# Fitting a nanobody to a type IIA topoisomerase subunit

A surface that mixes hydrocarbon with charge poses a chemical problem: a binder must cover the nonpolar groups without stranding the polar ones away from water. This site combines proline, valine and leucine with acidic and basic side chains. The target is the A subunit of a type IIA topoisomerase from Euryarchaeota, possibly a single domain of it.

Target sequence: MGSYFRGDVLLAPLCIAPGRGQKTRPVVVLATRGRSDLVVSPVSGSPPFEGPVVPLSLTDFSEGGLALSGDSYLLTTRICTIRAADVVGKKGRLSEEAIRELLP

Starting nanobody: QVQLQESGGGLVQPGGSLRLSCAASGSISSFSMVGWYRQAPGKQREQVATIMSRGRTHYADSVKGRFTISRDNAKNTVYLQMNSLKPEDTAVYYCNAFNFLDVEGTANSWGQGTQVTVSS

Predicted starting complex, target first:
């Protein structure tokens, strides 16, 4: 089932903040771990941000994408591990240049 | 752990310029991202300008065309050139350097901040 790769843009259920419960959110895959786990960063287009964020522009997506009306941001304070089985769907992918420049 | 120290803040009239410096105790080229943040009284901290390890920059909409981030790797220093300053640019400006960790999470270093005040 591990058909997801570094740089994929996915929808997955996450808890973004304490007491908020889980919500399906866009995430970018930073790394895979073993057969079944993904290290991901949530993406948001809206402040406020808790700390440093990595900006993504419209040109950083090579296929699909999120709502493409403006900049999006990786929420680096919310990086977490999810199971690939919990992914709702793939929505796009970052360009190879963006993966190289912006991701670990 | 890298230590960061900001300098160059001060009092300036609207339309004026300042250049902020952020000196690092180690190599800044080894960080994933280095940048400037600001926090005005009663407001949330905002990301002003960033430069990635490969040189890509980003600016908040409120400062585009007026502020320029740059770095000098030989001096381990990041700069923020601030032109056409406005009263709404008044804030404490912080330098940040961050890396992704090999596991989940990030390592962040913050400076102590430098005050910029723009007033007539």
């Amino acid at each position: 089932m591990g058909s997801y790769f570094r740089g994929d843009v996915l929808l997955a259920p996450l808890c973004i903040a304490p007491g908020r419960g889980q919500k399906t959110r866009p995430v970018v895959v930073l790394a895979t771990r073993g057969r079944s786990d993904l290290v991901v960063s949530p993406v948001s287009g809206s402040p406020p941000f808790e700390g440093p964020v990595v900006p993504l522009s419209l040109t950083d997506f090579s296929e699909g994408g999120l709502a493409l009306s403006g900049d999006s941001y990786l929420l680096t304070t919310r990086i977490c591990t999810i199971r690939a089985a919990d992914v709702v769907g793939k929505k796009g992918r970052l360009s190879e240049e963006a993966i190289r420049e912006l991701l670990p | 752990q890298v230590q960061l120290q900001e300098s160059g803040g001060g009092l300036v009239q609207p339309g004026g310029s300042l250049r902020l410096s952020c000196a690092a105790s180690g190599s800044i080229s080894s960080f994933s991202m280095v940048g400037w943040y600001r926090q005005a009284p009663g407001k949330q901290r905002e990301q002003v300008a960033t430069i990635m390890s490969r040189g890509r920059t980003h600016y908040a909409d409120s400062v585009k065309g007026r502020f320029t981030i740059s770095r000098d790797n030989a001096k381990n220093t990041v700069y923020l050139q601030m032109n056409s300053l406005k009263p709404e640019d008044t804030a404490v400006y912080y330098c940040n350097a961050f890396n992704f960790l090999d596991v989940e999470g990030t390592a962040n270093s913050w400076g102590q901040g430098t005050q910029v005040t723009v007033s007539s």

All structures and effects below come from computational prediction, not experiment. Numbering is sequential along each chain, without an antibody scheme. Mutations are always in the binder, and each mutant is compared with the template, the best design so far.

## 1. H58M

H58M is expected to weaken the complex greatly. In CDR2, His58 packs against target Pro55 and hydrogen-bonds to target Asp71. Methionine keeps the packing but cannot replace that bond, which probably explains the loss despite added packing nearby.

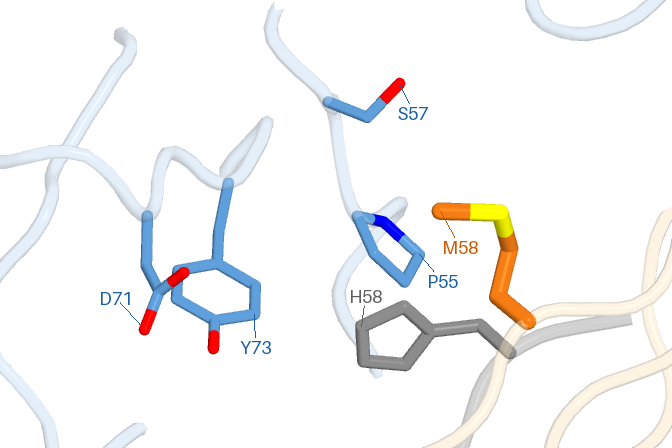
H58M near target Pro55 and Asp71, with the old side chain gray, the new one orange and target residues blue. In every panel, a dashed line is a polar contact in that particular model; the text follows the consensus of the predictions, so the two can differ.

## 2. R56K/T106Y

R56K/T106Y weakens predicted binding. Arg56 in CDR2 forms salt bridges with target Asp60 and Glu101 and rests on target Leu102. Lysine retains only the Asp60 bridge, suggesting that charge alone cannot replace arginine's broad guanidinium group. CDR3 position 106 merely grazes the target before and after, but may contribute.

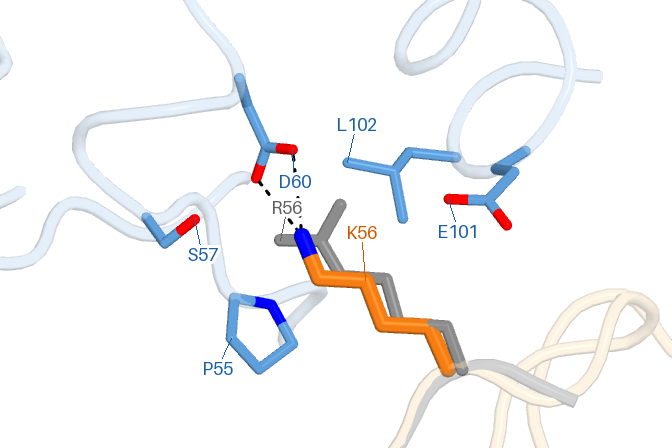
R56K beside target Asp60, Glu101 and Leu102.

## 3. R54W/R56H

For R54W/R56H, the computed change in binding is a large decrease. The mutant cannot be placed reliably on the target. It replaces Arg54, which packs on target Arg100 and Glu101, along with the salt-bridging Arg56. Removing positive charge beside an acidic patch is a plausible cause.

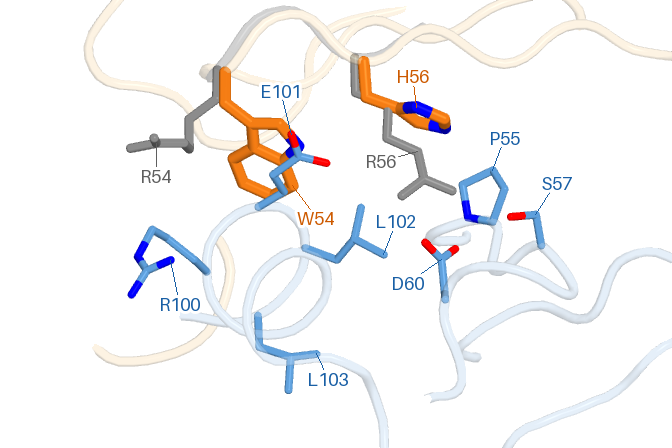
R54W/R56H laid onto the template's pose, near target Asp60, Arg100 and Glu101.

## 4. R56N/E104I

It would seem that R56N/E104I leaves predicted affinity far lower. No dependable binding mode emerges. Asparagine is too short and neutral to reproduce the salt bridges of Arg56, while isoleucine cannot make the hydrogen bond from CDR3 Glu104 to target Thr81.

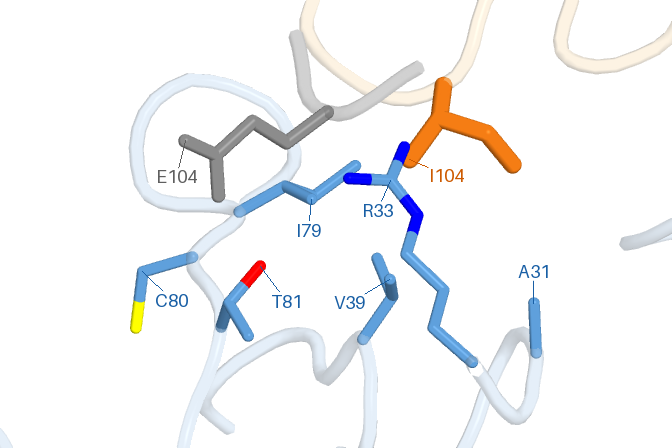
E104I near target Val39 and Thr81.

## 5. R56V/G105L

Swapped into the template, R56V/G105L severely impairs modelled binding. The docking becomes uncertain. Valine offers the target's carboxylates no partner, and although Gly105 has no steady target contact, leucine there could restrict the CDR3 loop.

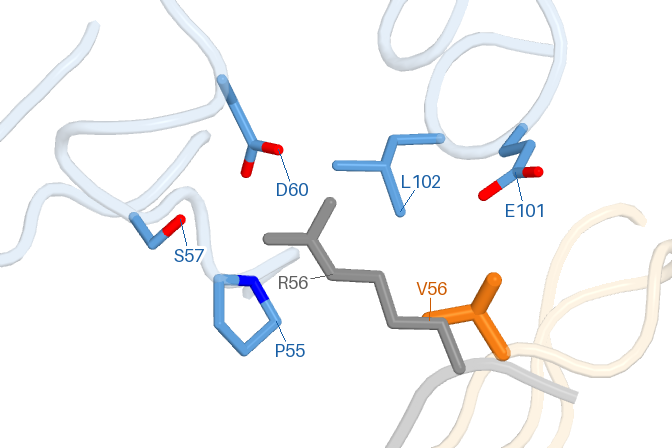
R56V facing target Asp60 and Glu101.

## 6. S32T

S32T is expected to strengthen the complex. Neither serine nor threonine at this CDR1 position touches the target consistently, so the contacts do not explain the gain. This mutant becomes the template.

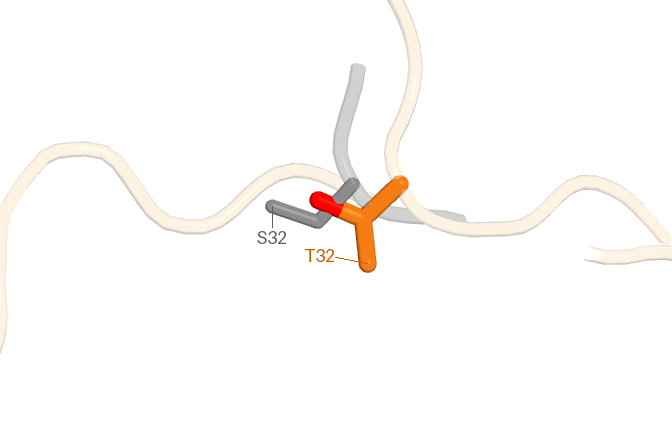
S32T, with no target residue close enough to draw.

## 7. R54S/F100I

R54S/F100I weakens predicted binding. Serine removes a like-charge approach to target Arg100 and hydrogen-bonds to target Glu101, both apparently useful. In CDR3, however, Phe100 packs on target Thr76, Leu103 and Pro104, whereas isoleucine only brushes the surface. Binder Met52 and Arg56 also lose contact with target Leu102. Poorer packing may outweigh the polar gain.

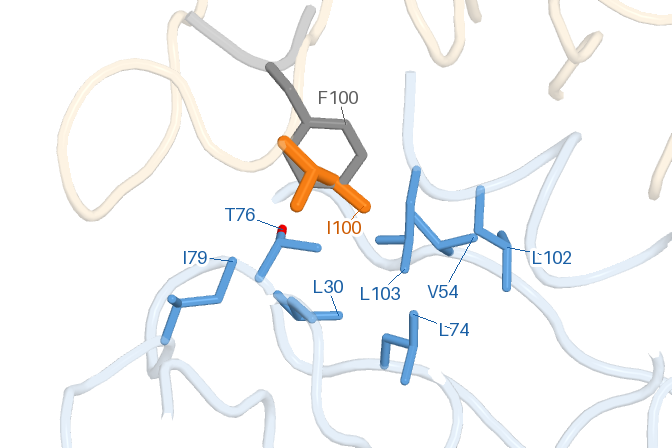
F100I among target Thr76, Ile79 and Leu103.

## 8. R56P/N108D

The computed effect of R56P/N108D is a large decrease in binding. No trustworthy pose is found. Proline removes the salt bridges of Arg56 and constrains the backbone, while aspartate puts a charge where CDR3 Asn108 packs on target Pro52. Either could be costly.

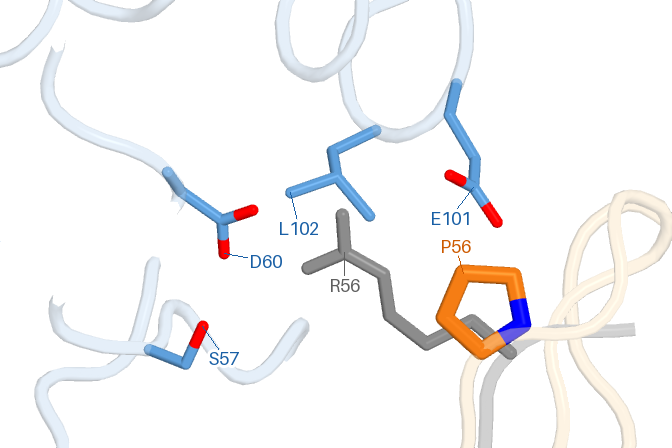
R56P laid onto the template's pose, near target Asp60 and Glu101.

## 9. F98Y/F100G

F98Y/F100G appears to leave predicted affinity much lower. Tyrosine preserves the packing of CDR3 Phe98 on target Thr76, but glycine gives up nearly all the contact made by Phe100. Binder Val103 and Glu104 lose packing too. As with isoleucine, the missing ring at 100 is the likelier cause, though it is not isolated.

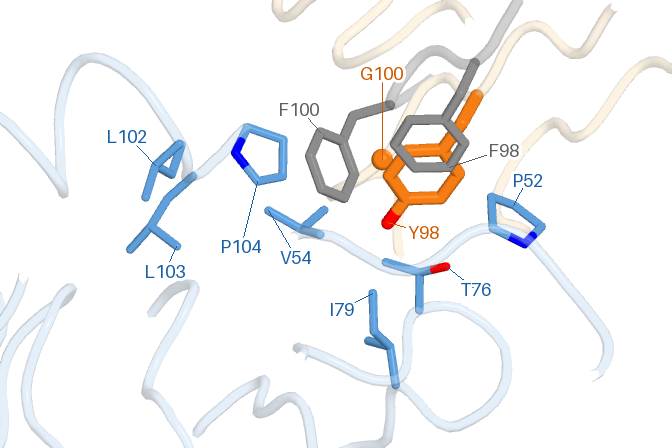
F98Y/F100G near target Thr76, Leu103 and Pro104.

## 10. M52L/N96I

Introduced into the template, M52L/N96I impairs modelled binding. Met52 in CDR2 packs on target Leu102, whereas leucine lies against charged target Glu101, arguably a poorer match. Ile96 in CDR3 gains packing on target Pro52, but framework Tyr37 loses it and replaces binder Gln47 in bonding to the target's Val53 backbone. Contacts seem to be traded without benefit.

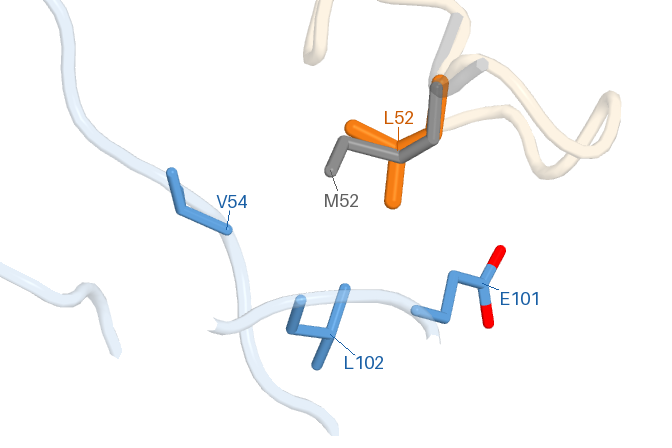
M52L beside target Glu101 and Leu102.

## 11. E104G

E104G is expected to leave the complex about as stable as before. Glycine loses the packing on target Val39 and the hydrogen bond to target Thr81. New contacts may compensate, including a bond from the binder's Asp102 backbone to target Arg33. The template is unchanged.

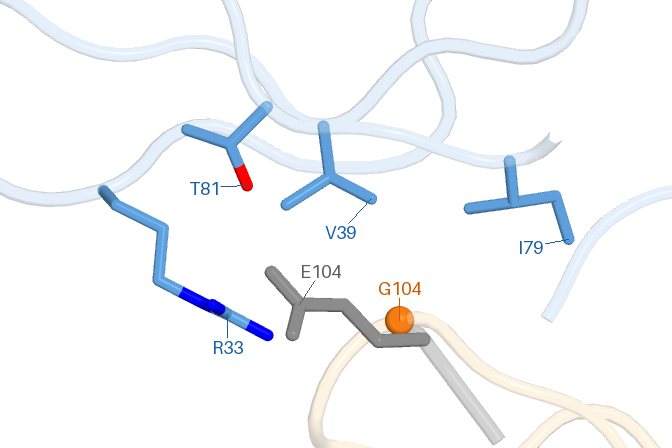
E104G near target Arg33, Val39 and Thr81.

## 12. M33R/N96P

M33R/N96P sharply weakens predicted binding. The mutant has no well-defined placement. Met33 in CDR1 and Asn96 only skim the target around Pro52, so lost contacts explain little. Arginine may bring charge against a nonpolar stretch, or proline may distort the base of CDR3.

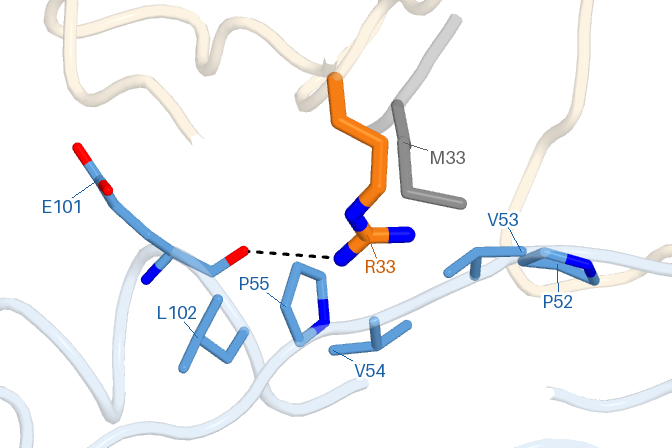
M33R near target Pro52, Val53, Val54 and Pro55.

## 13. M52H/R54V

For M52H/R54V, computed binding falls steeply. Its orientation on the target is unresolved. The mutations replace side chains that pack on target Leu102 and Glu101, respectively, with shorter, largely uncharged ones, which may reach this helix poorly.

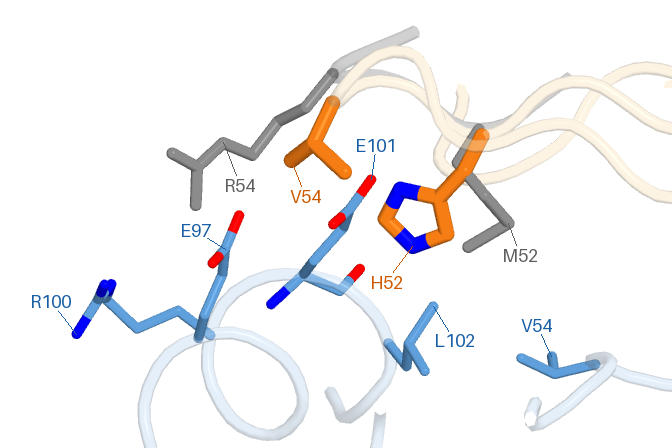
M52H/R54V laid onto the template's pose, near target Arg100, Glu101 and Leu102.

## 14. M52R/V103D

It would seem that M52R/V103D leaves predicted affinity higher. Arg52 keeps methionine's packing on target Leu102, adds salt bridges to target Asp60 and Glu101, and hydrogen-bonds to the target's Pro55 backbone. Binder Arg56 gives up its Glu101 bridge.

In CDR3, Asp103 loses valine's packing on target Leu30, Ala31 and Val39 and only grazes target Arg33. The gain therefore probably comes from arginine, whose nonpolar stem and charged tip suit this mixed surface. Both mutations enter the template.

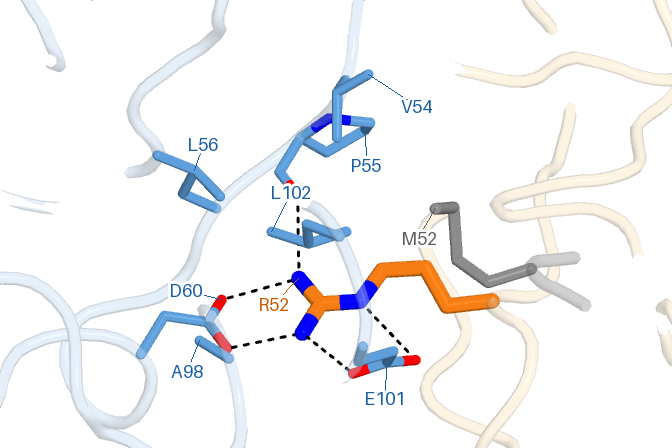
M52R among target Pro55, Asp60, Glu101 and Leu102.

## 15. R52G/N108Y

Swapped into the template, R52G/N108Y greatly impairs modelled binding. No convincing complex is obtained. Glycine removes the side chain behind the whole Arg52 network, the likelier cause. Asn108 now hardly touches target Pro52, although a bulky tyrosine could also interfere.

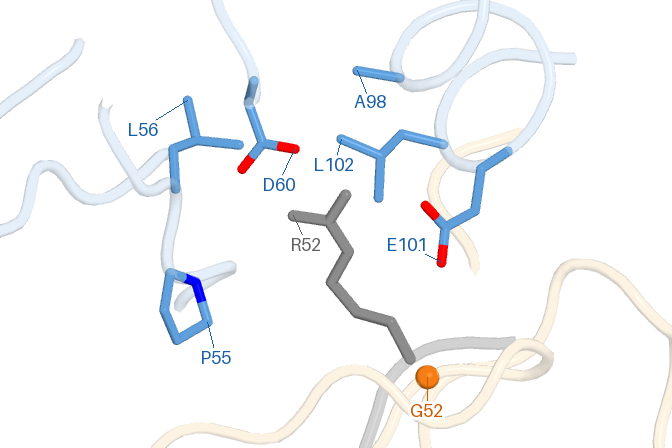
R52G laid onto the template's pose, near target Asp60, Glu101 and Leu102.

## 16. S53R/E104G

S53R/E104G is expected to strengthen the complex. In CDR2, Ser53 bonds through its backbone to target Glu101. Arginine packs on that residue and hydrogen-bonds to the backbone of target Arg100 and Glu101, where a positive donor suits the end of a helix. Gly104 forfeits glutamate's packing and its salt bridge to target Arg33. Since E104G alone was neutral in an earlier template, Arg53 is the probable source of the gain. Both mutations are kept.

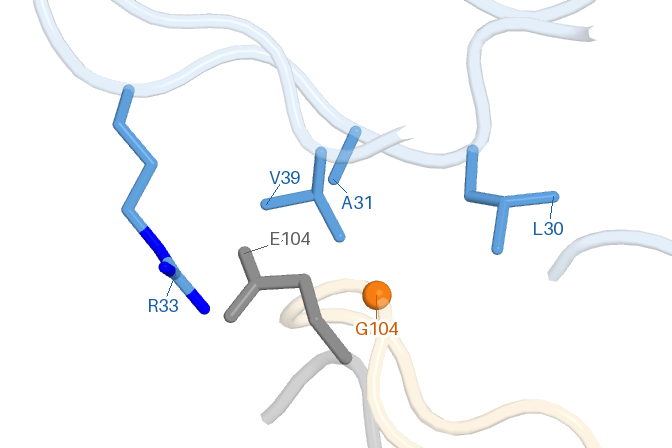
E104G near target Ala31, Arg33 and Val39.

## What the target asks of a binder

The best design is S32T/M52R/S53R/V103D/E104G. It has a confidently modelled interface and is predicted to bind far better than the starting nanobody.

Final sequence: QVQLQESGGGLVQPGGSLRLSCAASGSISSFTMVGWYRQAPGKQREQVATIRRRGRTHYADSVKGRFTISRDNAKNTVYLQMNSLKPEDTAVYYCNAFNFLDDGGTANSWGQGTQVTVSS

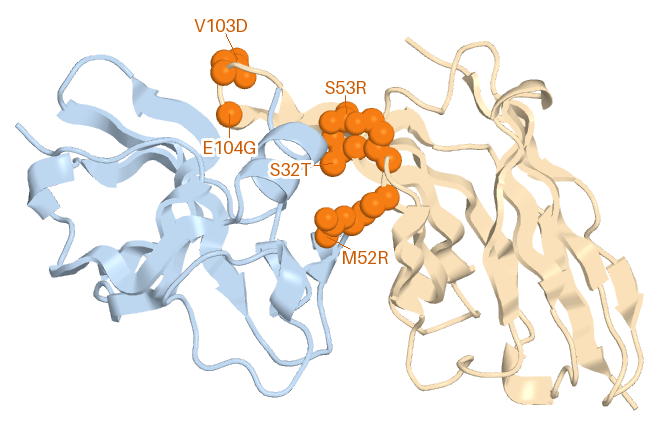
The final complex, with the target pale blue, the binder pale orange and side chains that differ from the start as orange spheres.

The predictions favor long, positive side chains in CDR2. Binder Arg52 bridges target Asp60 and Glu101, Arg56 bridges Asp60, and Arg53 bonds to the helix backbone. Binder Arg54 now pairs with target Glu97, though it remains near target Arg100. Position 58 seems to need a hydrogen-bonding group such as histidine, facing target Asp71 and Tyr73.

The nonpolar surface appears to prefer aromatic rings. Binder Phe98 and Phe100 cover target Val54 and Thr76, with Phe100 also reaching Leu30, Leu74 and Leu103. Framework Tyr37 and Trp110 rest on target Pro52, and framework Gln47 bonds to the target's Val53 backbone. Binder Thr32 and Met33 pack on target Leu102 and Val54, respectively, while position 104 tolerates glycine.

The predictions argue against replacing binder Arg56, shortening position 52, removing the ring at 100 or making 58 nonpolar. Only the last was tested alone, so the other cautions rest on paired mutations.